Q: A phenylalanine on a target helix, touched by side chains from two binder helices, marks this site. The target is a thiamine phosphate synthase/TenI domain-containing protein from unclassified Rhodospirillaceae, paired with a 94-residue minibinder.

Target: MSEDGILHLSKIGRRLNLSSGAAHLPYLYFMTDSVRTPDPIQIARRLPRGTAVILRHYDTPDRYTLAKDLKRICQDRSLILIIAEDARLADIVAADGLHLPEWAITQPQPGHRRWSRLNNRILTAAVHSTRALYAAQKMGADAVLASPVFTTASHPNKDATGVFHFARQSSSALVPMIALGGITRVTAPRLIGTACAGIAAIGSLSELSRR

Starting binder: MLEEIDKMNRKEMKDLLQELLEALQESDDEGEAAEIREGAIVDIKYVLRQLDYADEEDDDDDDDDDDDDDDEEFRAYVRVLYEAYLDYRRRRNQ

The predicted pose of the binder on its target:
Amino acid sequence: MSEDGILHLSKIGRRLNLSSGAAHLPYLYFMTDSVRTPDPIQIARRLPRGTAVILRHYDTPDRYTLAKDLKRICQDRSLILIIAEDARLADIVAADGLHLPEWAITQPQPGHRRWSRLNNRILTAAVHSTRALYAAQKMGADAVLASPVFTTASHPNKDATGVFHFARQSSSALVPMIALGGITRVTAPRLIGTACAGIAAIGSLSELSRR
Amino acid sequence: MLEEIDKMNRKEMKDLLQELLEALQESDDEGEAAEIREGAIVDIKYVLRQLDYADEEDDDDDDDDDDDDDDEEFRAYVRVLYEAYLDYRRRRNQ
Repeated sequence: MSEDGILHLSKIGRRLNLSSGAAHLPYLYFMTDSVRTPDPIQIARRLPRGTAVILRHYDTPDRYTLAKDLKRICQDRSLILIIAEDARLADIVAADGLHLPEWAITQPQPGHRRWSRLNNRILTAAVHSTRALYAAQKMGADAVLASPVFTTASHPNKDATGVFHFARQSSSALVPMIALGGITRVTAPRLIGTACAGIAAIGSLSELSRR
Repeated sequence: MLEEIDKMNRKEMKDLLQELLEALQESDDEGEAAEIREGAIVDIKYVLRQLDYADEEDDDDDDDDDDDDDDEEFRAYVRVLYEAYLDYRRRRNQ
């Protein structure tokens, strides 16, 4: 794992977090993926303090044991554990948060709504539309994960209208917005000056570290 | 003015953007014009913050091999913003 790449993203995420007034939330989120992060425990051992780990691994045969082991590593390294989708699993392992896919925001279940009311816990939601953003706000999400419009990485200045749209979206949102998608060492600085509250990555932190 | 943007340094770009920002903030629009105006204000503030950030990084290290590439990206942003401002003024005057 490249220390420079992860530390750079962490530094930028922290700056965004402070400037947006969202210091009560994590500023760097790492989303696991069963293909790109087959060993999330090993990755968690290398993440900076204060990073949130969103355990997605939906179809792993013993997800409970993975979540329990990951909770122990997160405690040891001062990381924040967020369980995706399964509110019961989040309860059982005493997760720090729950992460909802977009369909759960538009069709919320009782376990999901209860999490929005828990003290000292984090509820995040993935949103891919303005309608979903509104629904997440109504549900009481503490933060939303949304893709920046300028996710094509080859020519950042050719995406000028895209980055302006993300700046406007993050500025007008009623809930803190975390940038997800296409976030690399090169693209992360483009988020400076927006109102987003942090950054998220899916497996790309591991890939940047290896290359 | 657009040709002049192609030659601007960062201070000149900040000065131009600040002038546009002040002009937009002095306007008193309603409806669609107000929405266009508010969006332009956010866009300009974003680029001003990006220019400030670039200055922070350059002041820490005086190694500027990439300055021309960074400044050209800013000039592209400034051109987009200036054209949008002119377009806003034309619509407002109709």

How do they meet?

A: The binder's third and fourth helices cover that residue, target Phe164, and reach the target's stretch from Pro189 to Thr194. Target Arg15, Arg168 and Arg190 form salt bridges with the binder. All structures and outcomes here are computed predictions about the interface, not measurements.

Q: In the third helix, binder Asp43 rests against target Phe164 and pairs with Arg168. What does D43G do?

A: It is predicted to be very damaging, and no reliable binding position emerges. Glycine removes the charge and tends to loosen helices, either of which could be responsible.

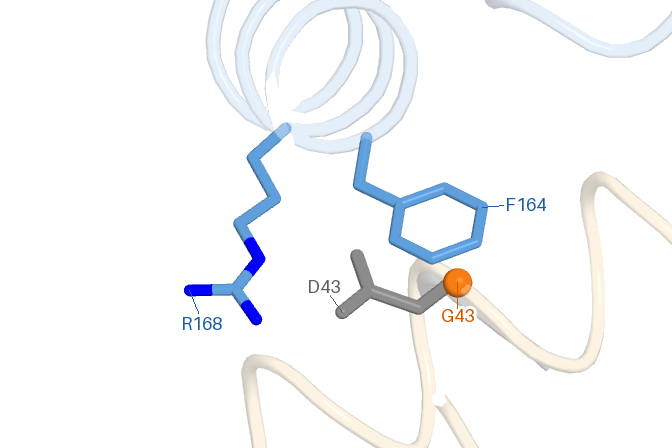
D43G overlaid on the earlier pose near target Phe164 and Arg168, with the old residue gray, the new one orange and the target's blue. Throughout, dashed lines are the polar contacts of just the one model drawn; the text follows the consensus of the predictions, so the two can differ.

Q: Binder Tyr46 lies against target Val163, Phe164, Ala167, Gly193 and Thr194, and hydrogen-bonds to the Arg190 backbone. What about Y46D?

A: Predicted binding is far weaker, with no dependable placement. A short, charged side chain probably cannot fill this largely nonpolar patch.

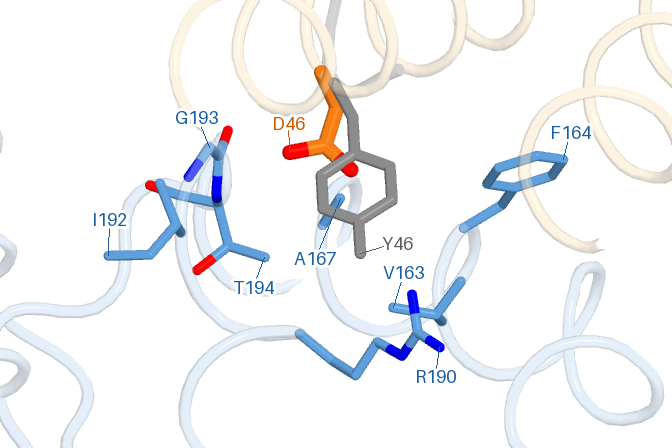
Y46D overlaid on the earlier pose, with target Val163, Phe164 and Arg190.

Q: One variant combines G39I, R49K and E56I. Binder Gly39 hydrogen-bonds through its backbone to target Arg168, Arg49 to the backbone of target Gly193, and Glu56 pairs with target Arg15. How does it fare?

A: It ranks far worse. The binder shifts: Ile39 and Lys49 touch the same partners without hydrogen bonds, Ile56 has no lasting contact, and Tyr46 leaves target Ala167. Losing polar links may explain it, but no edit can be singled out.

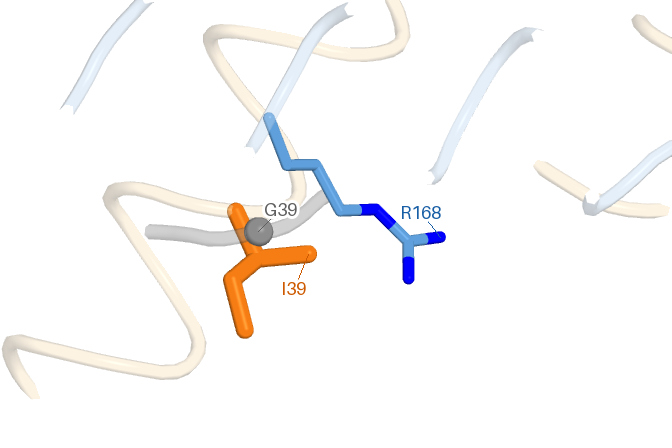
G39I beside target Arg168.

Q: And Y46A, E73I and L81V? Besides the tyrosine, these replace two fourth-helix residues: Glu73, which pairs with target Arg190, and Leu81, which touches target Phe164.

A: Together they are expected to hurt badly. The binder's position becomes uncertain, plausibly because it gives up both nonpolar bulk and a charge pair.

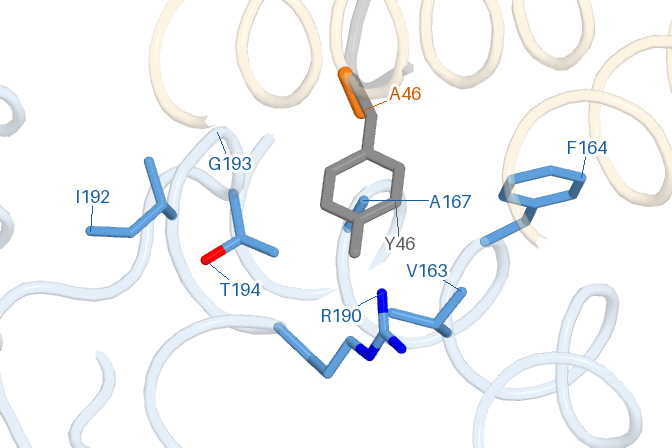
Y46A superimposed on the earlier pose, near target Phe164, Ala167 and Gly193.

Q: Binder Val80 also touches target Phe164. What happens with V80W?

A: Predicted affinity is much lower, and no clear arrangement forms. Tryptophan may be too large for the space between the fourth helix and the target.

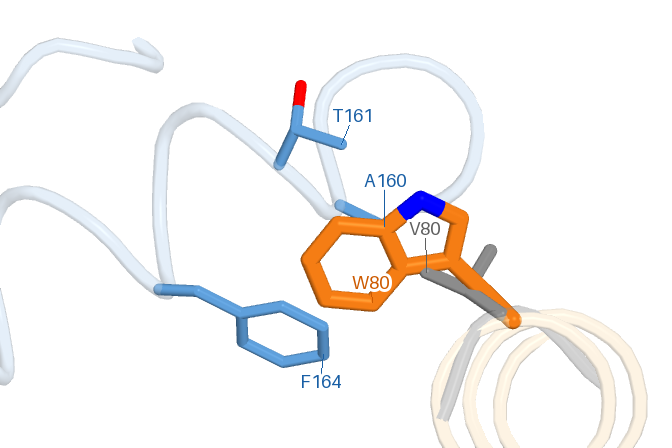
V80W overlaid on the earlier pose, with target Ala160, Thr161 and Phe164.

Q: What about D43W, Y46V and E73G, which replace the binder's tyrosine and its partners for target Arg168 and Arg190?

A: This variant ranks far worse and cannot be placed reliably. Removing both acids and the tyrosine ring is the likely cause, though their shares are unknown.

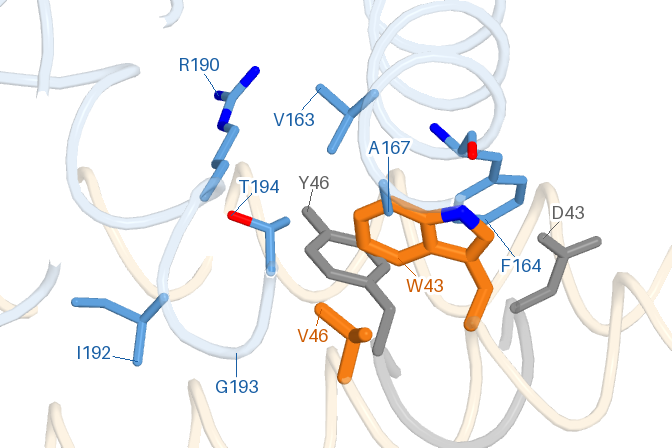
Y46V and D43W, with target Val163, Phe164 and Arg190.

Q: Binder Val42 nestles against target Ala167, Arg168 and Ser171. How does V42W do?

A: It is predicted to be severely damaging, leaving no trustworthy complex. Valine probably suits a close approach between helices that has no room for an indole ring.

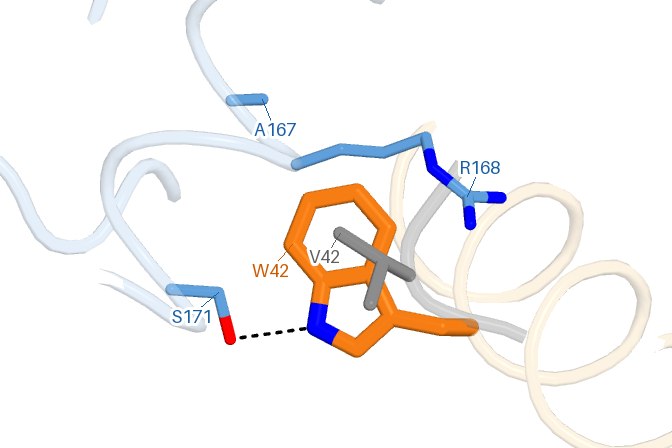
V42W beside target Ala167, Arg168 and Ser171.

Q: Y46M, E56K and E73S change the tyrosine on the Phe164 patch and the binder's partners for target Arg15 and Arg190. What follows?

A: Much weaker predicted binding, with the placement unresolved. Methionine is nonpolar but lacks the ring and hydroxyl, lysine could repel target Arg15, and serine cannot form a salt bridge. Any of these may contribute.

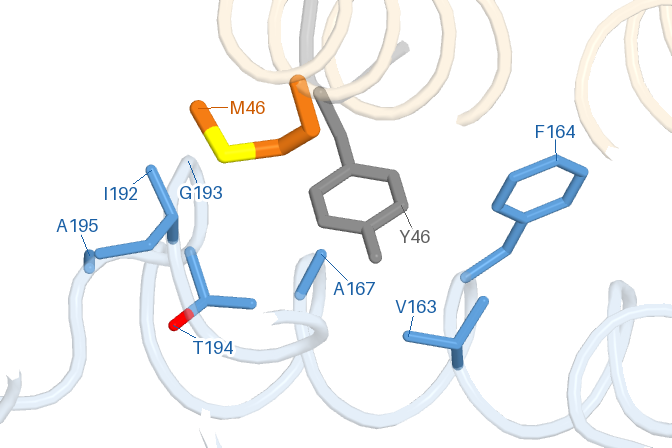
Y46M laid over the earlier pose, with target Phe164, Ile192 and Thr194.

Q: What does Y46F do alone, given that binder Tyr46 both covers the patch and bonds to the target's Arg190 backbone?

A: Even this is expected to hurt greatly, and no convincing binding position remains. Only the hydroxyl is removed, which suggests that its hydrogen bond helps seat the binder.

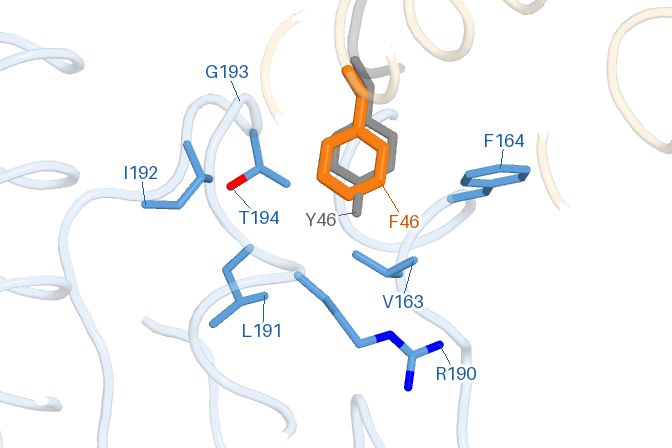
Y46F among target Val163, Phe164, Arg190 and Gly193.

Q: Binder Gln50 hydrogen-bonds to the backbone of target Pro189 and Ile192. What about Q50Y?

A: It is predicted to be tolerated, ranking about the same, and is not carried forward. Tyr50 leans on target Pro189 and Arg190, while binder Val42 loses target Ala167. The new packing may offset the missing hydrogen bonds.

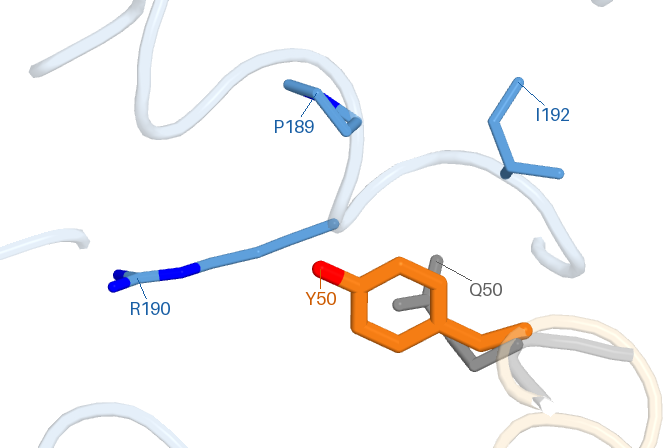
Q50Y with target Pro189, Arg190 and Ile192.

Q: Suppose Q50W replaces that glutamine, alongside G39E at the backbone link to target Arg168 and V80S at the contact with target Phe164?

A: Predicted affinity is lower. Glu39 forms a salt bridge with target Arg168, and Trp50 bonds to the target's Pro189 backbone and touches Arg190. However, Ser80 only grazes Phe164, and Val42 loses Ala167. The thinner nonpolar packing may outweigh the gains, but the edits cannot be separated.

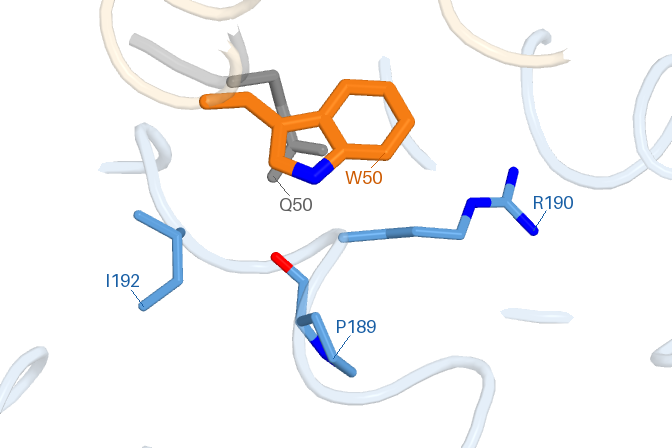
Q50W with target Pro189, Arg190 and Ile192.

Q: Further along the third helix, Tyr53 lies against target Arg15 and Ile192. How does Y53V rank?

A: Far worse, without a dependable bound position. Valine is probably too short to span those residues, and its branching is also less comfortable in a helix.

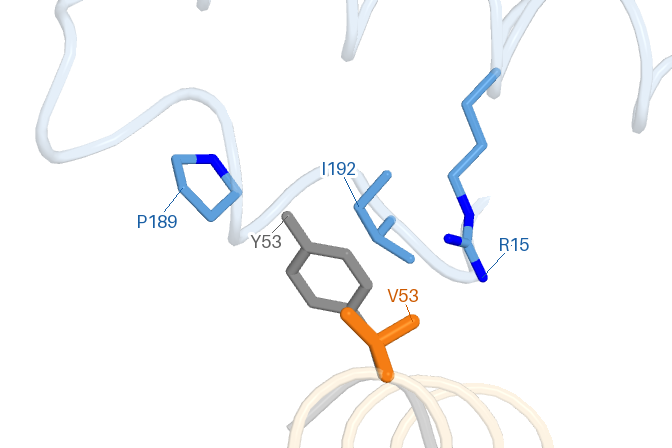
Y53V overlaid on the earlier pose, near target Arg15, Pro189 and Ile192.

Q: D43E lengthens the binder acid that meets target Phe164 and Arg168. What is the effect?

A: Predicted binding is far weaker, and the placement is again uncertain. Since both glycine and glutamate fare poorly here, the position seems to need aspartate's reach as well as its charge.

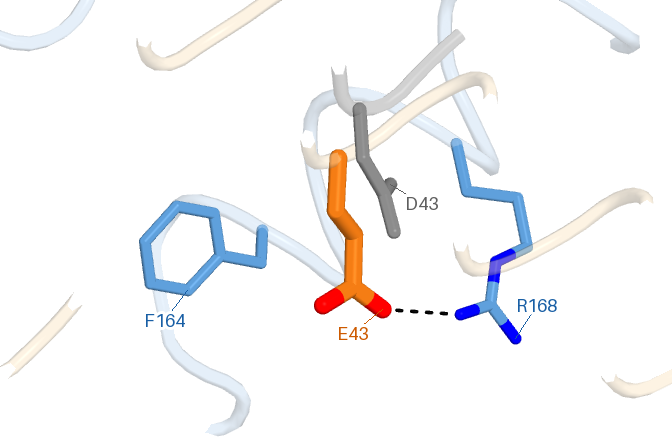
D43E beside target Phe164 and Arg168.

Q: Another variant joins Y46F with E73D and Y77W. Binder Tyr46 and Glu73 both engage target Arg190, and Tyr77 touches target Ala160 and Phe164. How does it compare?

A: It ranks worse than the best design so far, still the starting one. Phe46 keeps the packing without the hydrogen bond, Asp73 loses the salt bridge and only brushes target Pro156, and Val42 leaves target Ala167. Trp77 keeps the old contacts and adds target Arg190, which might explain why the drop is smaller than with Y46F alone.

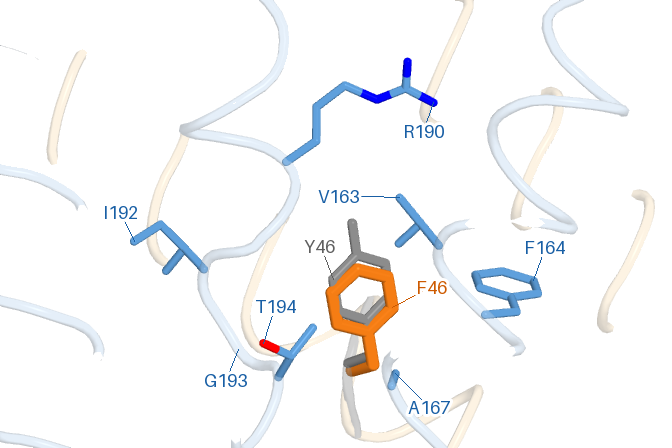
Y46F with target Val163, Phe164, Ala167 and Arg190.

Q: Binder Arg49 touches target Gly193 and bonds to its backbone. What does R49A do?

A: It is predicted to be advantageous, and this variant becomes the best design so far. Ala49 only skims target Ile192 and Gly193, but Tyr46 gains target Ile192 and Tyr53 gains target Pro189. Meanwhile Tyr46 loses Ala167, Glu73 its salt bridge, and Val80 its contact with Phe164. A small, helix-favoring residue may let the tyrosines settle closer to the target's loop.

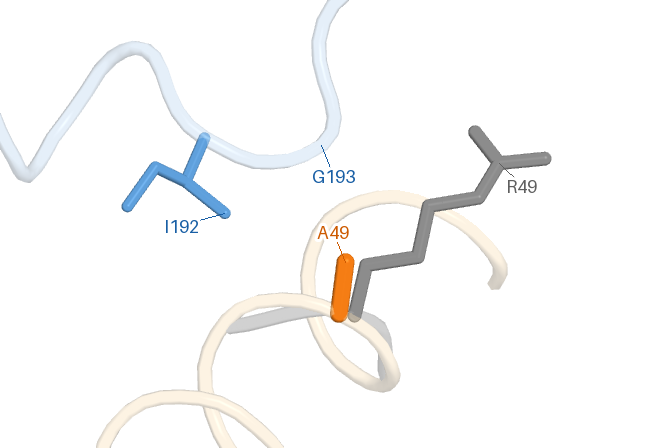
R49A beside target Ile192 and Gly193.

Q: With Ala49 in place, binder Gly39 hardly reaches target Arg168, and binder Asp70 and Leu81 make no consistent target contact. What about G39D, D70W and L81A?

A: Predicted binding is stronger, and all three are kept. Asp39 packs against target Arg168 and forms a salt bridge with it, while Glu73 regains target Arg190 and Val80 regains target Phe164. Neither Trp70 nor Ala81 holds a target contact. The new charge pair is a plausible reason, though no variant isolates it.

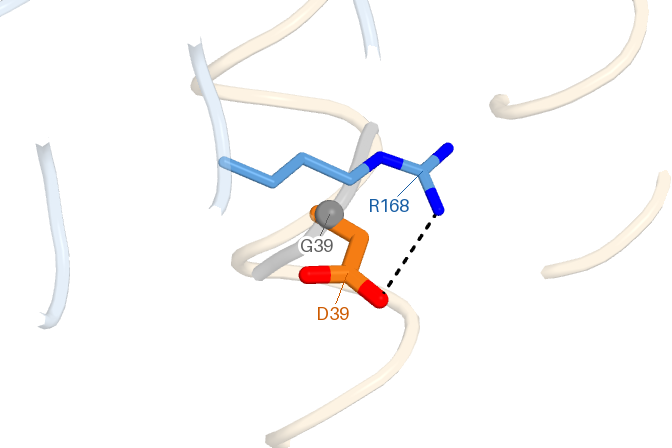
G39D beside target Arg168.

Q: Which design is best overall?

A: The one carrying G39D, R49A, D70W and L81A. It ranks far better than the start, and its interface is predicted with confidence.

Final binder: MLEEIDKMNRKEMKDLLQELLEALQESDDEGEAAEIREDAIVDIKYVLAQLDYADEEDDDDDDDDDDDDWDEEFRAYVRVAYEAYLDYRRRRNQ

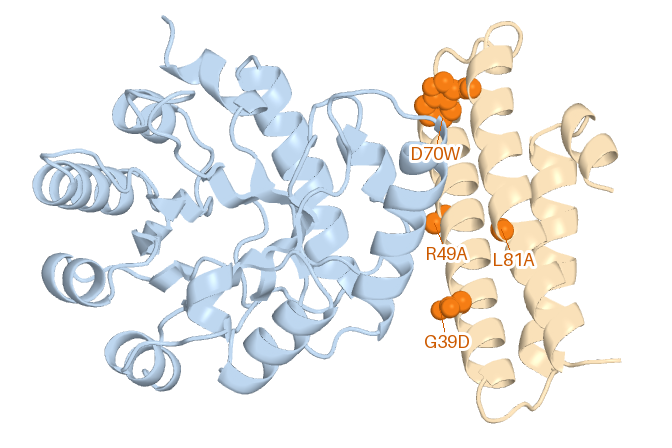
The final complex, with the target pale blue, the binder pale orange and the side chains that differ from the start as orange spheres.

Q: What does this target want from a binder?

A: The predictions favor a helix with tyrosine at 46, covering the target's Phe164 patch and bonding to its Arg190 backbone, and aspartate at 43, pairing with target Arg168. They favor Tyr53 against target Arg15, Pro189 and Ile192, compact valines at 42 and 80, and alanine at 49. Position 50 accepts glutamine or tyrosine.

Binder Val47 and Tyr77 complete the packing around target Phe164, and acids at 39, 56 and 73 meet the target's arginines, though none of these positions is tested alone. The predictions argue against tryptophan at 42 or 80, shrinking Tyr53, and even conservative replacements of Asp43 or Tyr46.